Designing a minibinder for a Coat F domain-containing protein

The target is a Coat F domain-containing protein from Bacillota.

Target sequence: MRQLTPVEVLSLAKLLEMETNALTVAQASLMAISDEQLKTMTQAGIAATQARVAGLQQFVVENKITTAGYGLEKQTQVSGEVQ

Starting binder: DLSEELEEFIKSSLKDALNFRVFLIELAKELGSSEDKKLEKAIKILMAGIRDNLRSVKENPFNKRIFKEAFKEVVEENPEKKEIYKEILKKFFN

All structures and binding outcomes here are computational predictions, and none has been measured.

What does L24V/L27Y/L46P/N60D do to the starting binder?

The modelled interface deteriorates sharply. Binder Tyr27 gains a hydrogen bond to target Asp35, but Asp60 loses the one Asn60 makes to target Ser11. Pro46 gives up leucine's contacts with target Ala26 and Leu38 and may distort the binder's second helix. The starting binder remains the incumbent, the best design so far and the basis for the next.

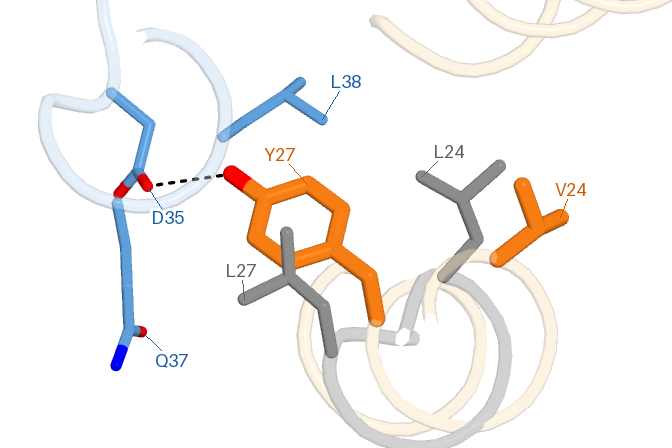
L27Y and L24V near target Asp35, Gln37 and Leu38, with old side chains gray, new ones orange and target residues blue. Here and below, any dashes link polar atoms that lie close in one sampled model; the text counts only contacts that most of the models share.

How does L2W/D16P/E30Y/L46V fare?

It is far inferior by the score, and the binder cannot be placed reliably. In the incumbent, Leu2 lies against target Arg2, Leu4, Phe59 and Asn63, and binder Asp16 forms a salt bridge with target Arg52. Proline removes that charge and could disrupt the first helix, though no single mutation can be blamed.

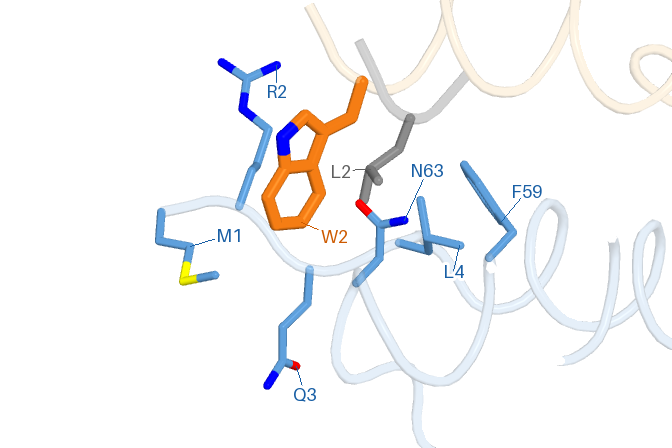
L2W with target Arg2, Leu4, Phe59 and Asn63.

What comes of L2A/R21Y/L39Q/N63D?

This design is expected to enhance affinity and becomes the incumbent. On the binder's second helix, Gln39 keeps leucine's contact with target Leu38 while hydrogen bonding to Ser34 and the backbone of Ser34 and Asp35, a loop whose polar groups suit an amide. Binder Asp63 turns a marginal contact with target Ser11 into a hydrogen bond and adds a salt bridge to Lys14. Binder Ala2 retains only target Phe59, and position 21 stays off the interface. The new polar contacts plausibly explain the gain, but the mutations are not tested separately.

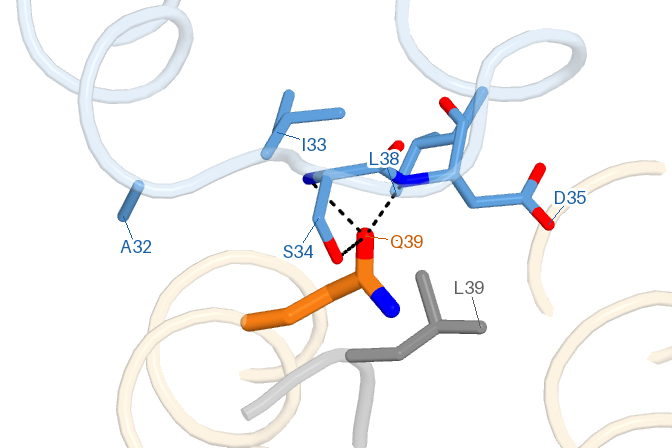
L39Q beside target Ser34, Asp35 and Leu38.

What happens when D36R/A42I is added?

The design is far inferior by the score, with no dependable binding arrangement. The incumbent's Asp36 hydrogen bonds to target Ser34, and its Ala42 just reaches target Ser29 and Ala32. Reversing the loop residue's charge or crowding the alanine's site could upset this region.

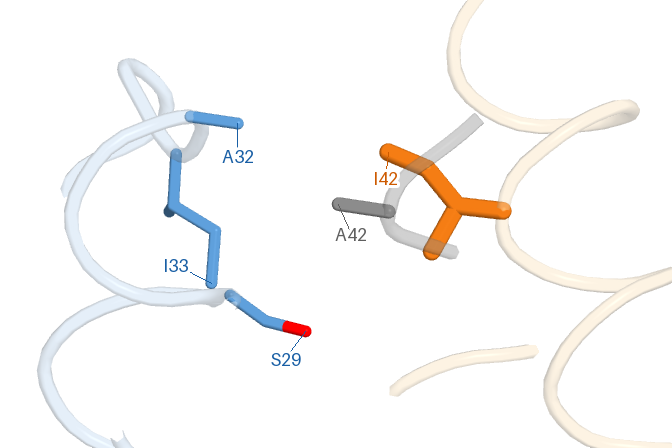
A42I laid onto the incumbent's pose, near target Ser29, Ala32 and Ile33.

How does S3Q/S12Y/S13K/F23Q compare?

It is expected to reduce affinity greatly. Binder Gln3 preserves the hydrogen bond to target Glu8, but Tyr12 loses serine's bond to target Arg52. Binder Lys13 pairs with target Glu19 while bringing its positive charge close to Arg52, a possible source of repulsion. Binder Gln23 keeps target Met41 but loses Gln37 and Leu38.

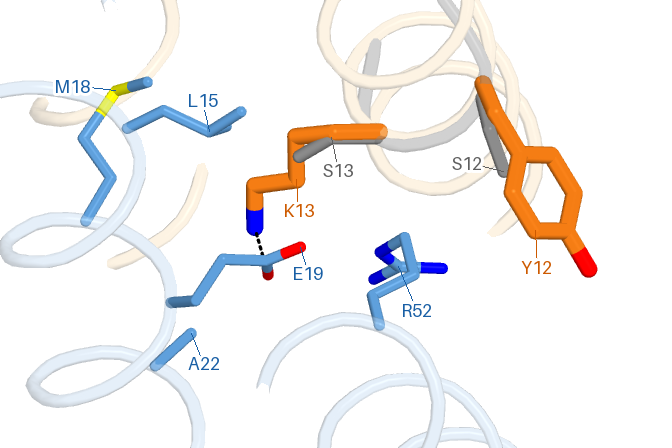
S13K and S12Y with target Leu15, Glu19 and Arg52.

What is the effect of F9L/F20G/F62S/D63T?

The modelled interface deteriorates substantially. Binder Phe9 spans target Arg52, Gly55, Leu56 and Phe59, whereas leucine reaches only Leu56 and Phe59. Binder Gly20 abandons target Met41 and Thr42, Ser62 loses target Glu8, and Thr63 cannot form the salt bridge to target Lys14. Removing these aromatic rings probably sacrifices much buried surface.

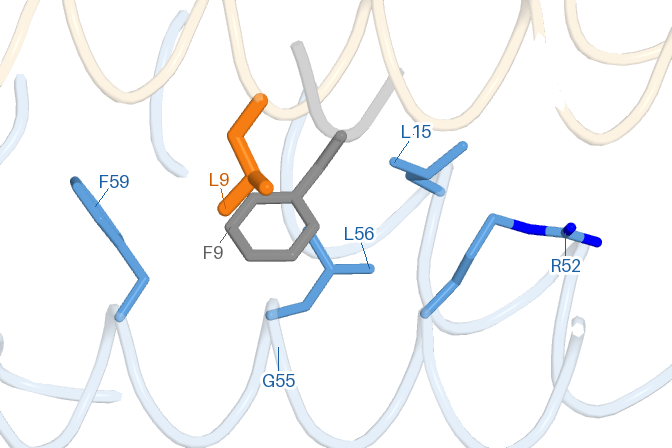
F9L against target Arg52, Gly55, Leu56 and Phe59.

Where does S12Y/E30D/L46K/S56N lead?

The result is far inferior by the score. Binder Tyr12 again forfeits the hydrogen bond to target Arg52. Binder Lys46 trades leucine's packing against target Ala26 and Ser29 for a hydrogen bond to Ser29 and contact with Leu38. A charge may be costly on such a largely nonpolar patch.

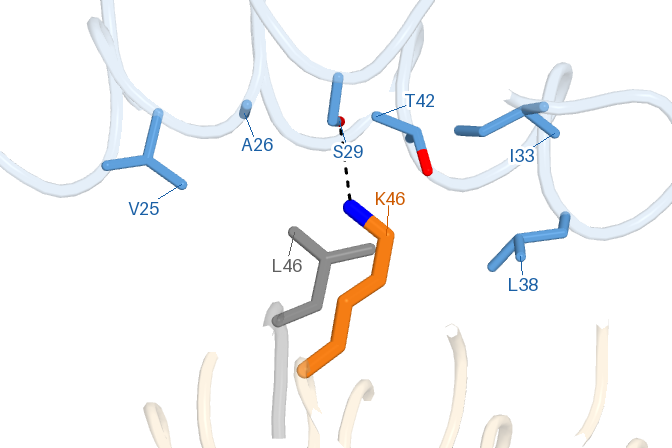
L46K among target Ala26, Ser29 and Leu38.

What about E5G/F9L/F23I/L46N?

A large reduction in affinity is expected, and the prediction settles on no trustworthy placement. Every replaced residue touches the target in the incumbent, with binder Glu5 and Phe9 both resting on target Phe59. Lost packing and a flexible glycine in the first helix may both contribute.

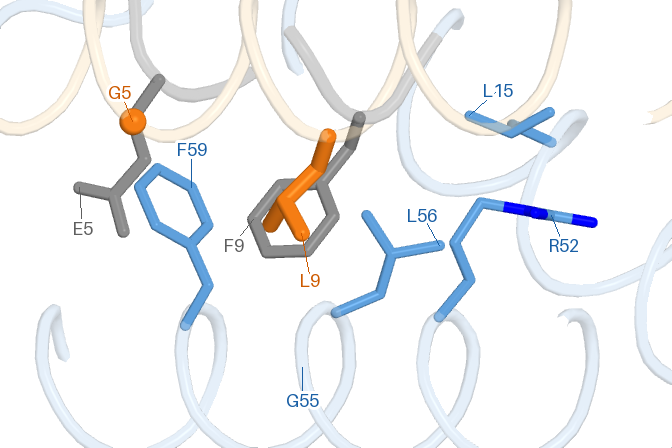
F9L and E5G with target Arg52, Leu56 and Phe59.

How does the interface respond to S3T/E8G/S33K/V57A?

It is essentially unchanged by the score, so the incumbent stays. Binder Thr3 retains a hydroxyl and the hydrogen bond to target Glu8. Binder positions 8 and 33 make no lasting target contact, and Val57 only grazes target Lys14 before its replacement, which probably explains the tolerance.

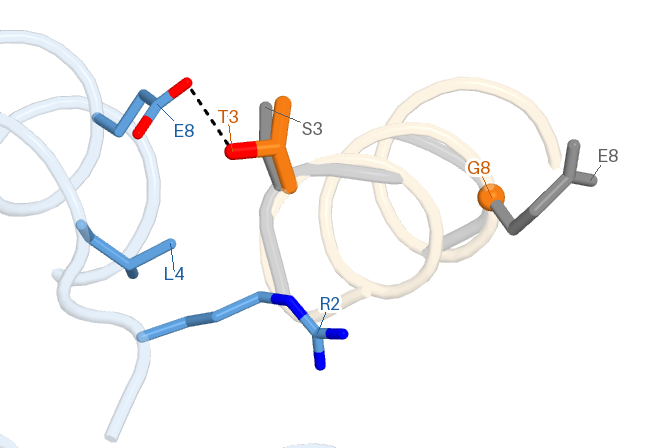
Binder mutations S3T and E8G, with target Arg2, Leu4 and Glu8.

What does D1E/S3R do at the binder's N terminus?

It is expected to reduce affinity. Binder Glu1 loses aspartate's salt bridge to target Arg2, and Arg3 touches target Glu8 without serine's hydrogen bond or a salt bridge to replace it. Opposite charges evidently need suitable geometry to pair. Farther away, binder Asp63 loses its bridge to target Lys14.

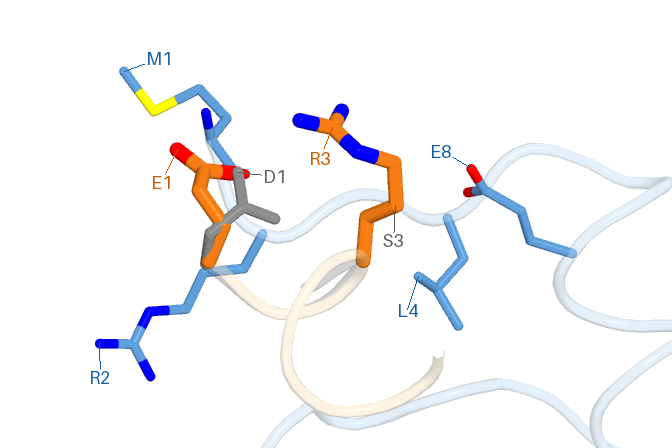
S3R and D1E near target Met1, Arg2 and Glu8.

How does L6M/S13Y turn out?

The modelled interface deteriorates. Binder Met6 meets target Glu8, Leu12 and Phe59, just as leucine does. Binder Tyr13 extends to target Leu15 and Met18 but loses serine's hydrogen bond to Glu19, and the binder's polar links to target Lys14 also go. Wider contact apparently fails to compensate.

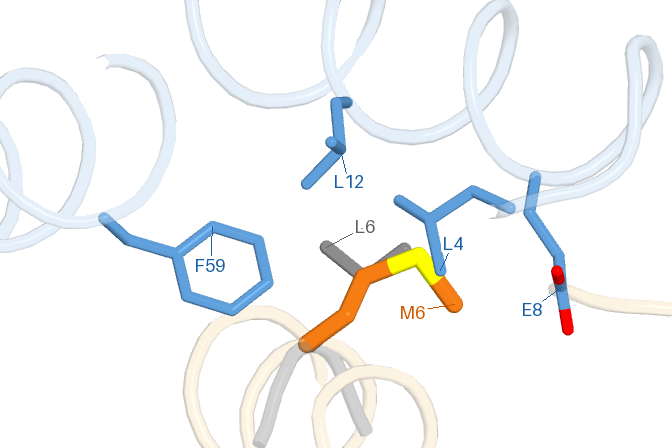
L6M beside target Glu8, Leu12 and Phe59.

What follows from D1S/F23G/N53D/L89F?

Predicted affinity is about level, and the mutations are not kept. Binder Ser1 drops the salt bridge to target Arg2, and Gly23 surrenders nearly all the ring's contact with target Gln37, Leu38 and Met41. However, binder Leu24 and Leu27 now reach target Met41, with Leu27 also meeting target Gln37. These neighbours may cover for the missing ring.

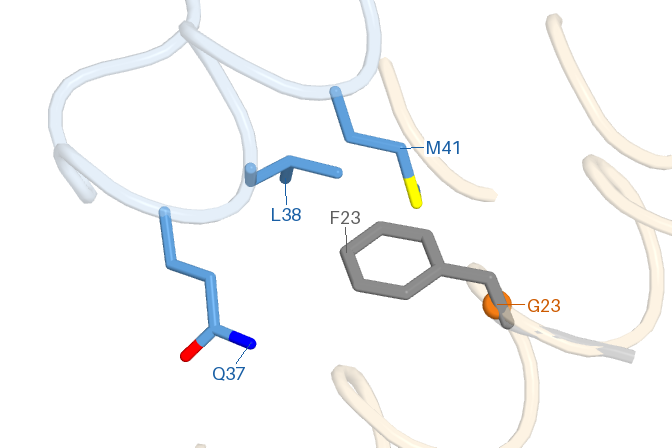
F23G opposite target Gln37, Leu38 and Met41.

And what of L6I/F23Y?

This design is far inferior by the score. Binder Ile6 keeps leucine's partners, while Tyr23 keeps phenylalanine's and adds a hydrogen bond to the backbone of target Leu38. The contacts do not explain the result.

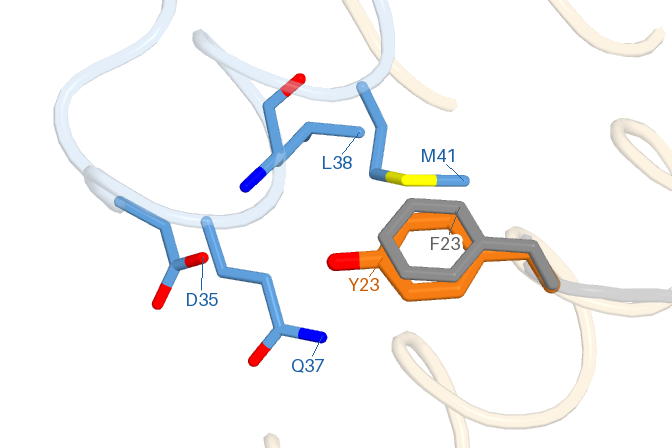
F23Y with target Asp35, Gln37, Leu38 and Met41.

What does D16N/D63Y bring?

It is expected to reduce affinity. Binder Asn16 still touches target Arg52, but without a salt bridge, and binder Ser12 loses its hydrogen bond there too. Binder Tyr63 exchanges the bridge to target Lys14 for packing and hydrogen bonds to the backbone of target Ser11 and Leu15. Neutralizing both acids is a likely cost.

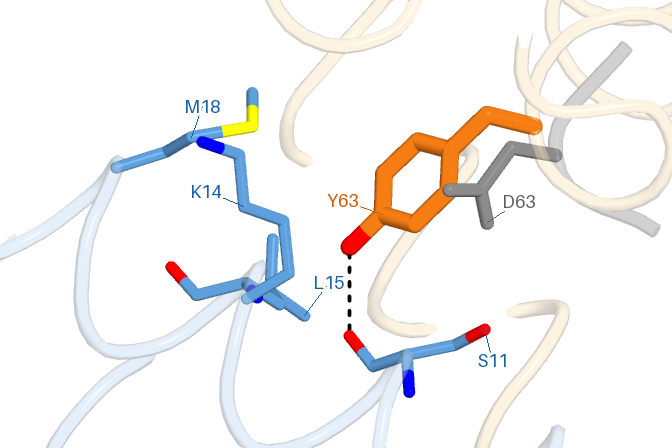
D63Y alongside target Ser11, Lys14, Leu15 and Met18.

How does D1W/F20V/F23N/N53Y stand against the incumbent?

The modelled interface deteriorates severely. Binder Trp1 loses the salt bridge to target Arg2, Asn23 holds only target Met41, and binder Leu24 and Leu27 gain contacts. Similar changes are tolerated in the F23G design, so suspicion falls on binder Val20, which loses target Met41 and Thr42. The bulk of binder Trp1 or Tyr53 could also matter.

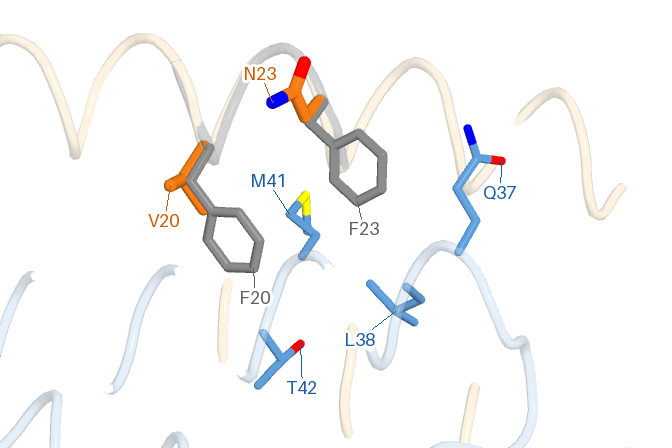
F23N and F20V facing target Gln37, Leu38, Met41 and Thr42.

What happens with S13N/V57Y?

It is inferior by the score. Binder Asn13 leaves target Glu19 and Arg52 for Leu15 and Leu56, while binder Tyr57 settles against target Lys14. The binder moves, and the start of its first helix loses contacts with target Glu8 and Phe59, which may outweigh the new packing.

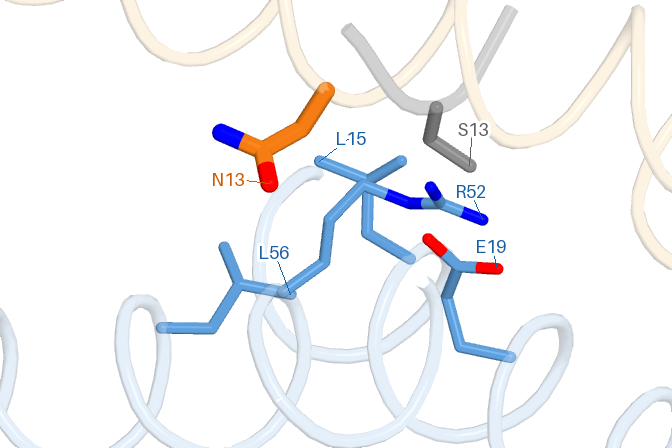
S13N among target Leu15, Glu19, Arg52 and Leu56.

How does F9V/L46I/V57I/E59F perform?

These mutations are expected to reduce affinity. Binder Val9 retains only target Phe59, and Ile46 only target Ser29, while binder Ile57 and Phe59 lean on target Lys14. The binder again shifts and sheds contacts near its N terminus, perhaps partly because valine cannot fill the ring's space.

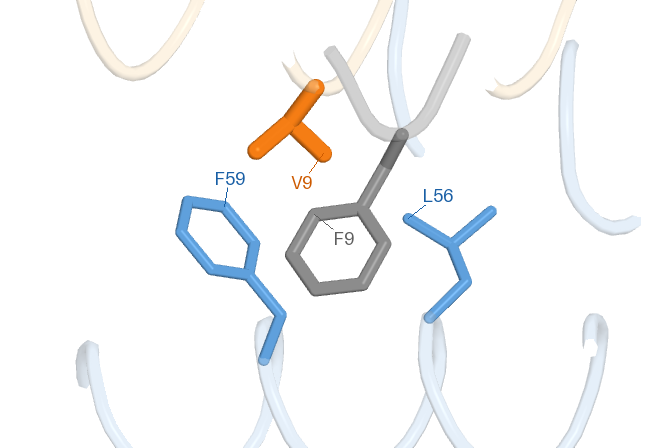
F9V near target Leu56 and Phe59, with the old binder laid onto the new pose.

What results from S13G/D36A/N60H/F62Y?

The modelled interface deteriorates greatly. Binder Gly13, Ala36 and His60 lose the hydrogen bonds to target Glu19, Ser34 and Ser11, respectively. Binder Tyr62 adds contact with target Val7, seemingly too little to offset polar losses across the interface.

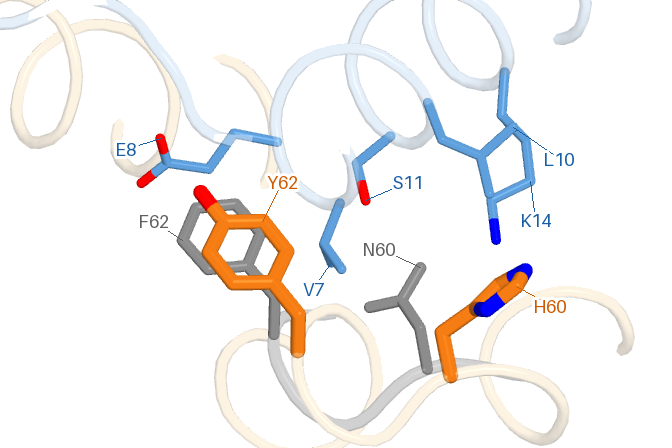
F62Y and N60H near target Val7, Glu8, Ser11 and Lys14.

What does E5Q/I10V do?

It is superior by the score and becomes the incumbent. Binder Gln5 rests on target Phe59 as glutamate does, and Val10, like isoleucine, only brushes target Ser11 and Leu15. Elsewhere, binder Asn60 gains a hydrogen bond to the backbone of target Val7. A neutral amide may suit the aromatic neighbour better than a charge, but the contacts explain little and neither mutation is isolated.

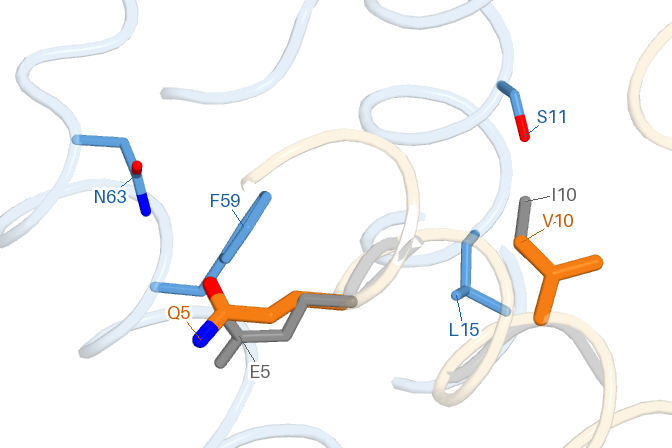
E5Q and I10V with target Ser11, Leu15, Phe59 and Asn63.

Which design is best overall?

The predictions favor the one carrying L2A/E5Q/I10V/R21Y/L39Q/N63D, which is expected to enhance affinity over the start.

Final binder: DASEQLEEFVKSSLKDALNFYVFLIELAKELGSSEDKKQEKAIKILMAGIRDNLRSVKENPFDKRIFKEAFKEVVEENPEKKEIYKEILKKFFN

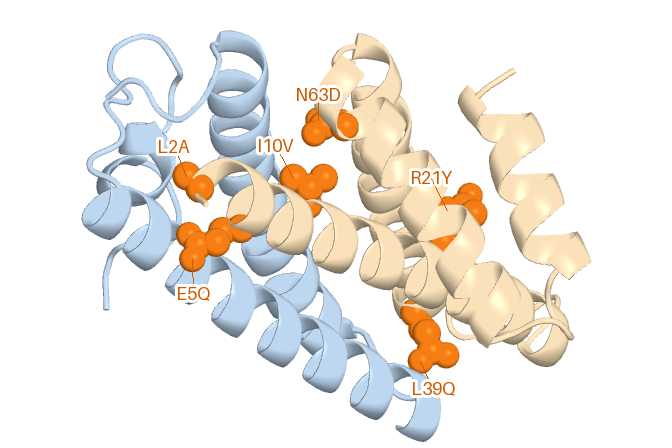
The whole final complex, with the target pale blue, the binder pale orange and side chains that differ from the start as orange spheres.

What does this target want from a binder?

The predictions favor nonpolar packing along the binder's first helix: Leu6 against target Leu12 and Phe59, a ring at position 9 across target Arg52 to Phe59, and another at position 20 on target Met41 and Thr42. On the second helix, they favor Leu46 beside target Ala26 and Ser29. Every design replacing one of these is inferior by the score, although always with other mutations present. Binder Phe23 is less clear, since one design removes it without evident cost.

Around that packing, they favor compact polar side chains: a small hydroxyl at binder position 3 for target Glu8, Ser13 for target Glu19, and Ser12 and acidic Asp16 for target Arg52. Binder Asp36 and Gln39 engage the target loop at Ser34, while binder Asn60, Phe62 and Asp63 cover target Val7 to Ser11. Binder Asp63 can also pair with target Lys14, though that bridge is not among the final model's firm contacts.

The predictions argue against prolines within the helices, smaller residues at binder positions 9 and 20, and bulky or positive replacements for the serines facing target Arg52. Extra contacts alone do not ensure a better modelled interface, particularly when existing hydrogen bonds or salt bridges are lost along the way.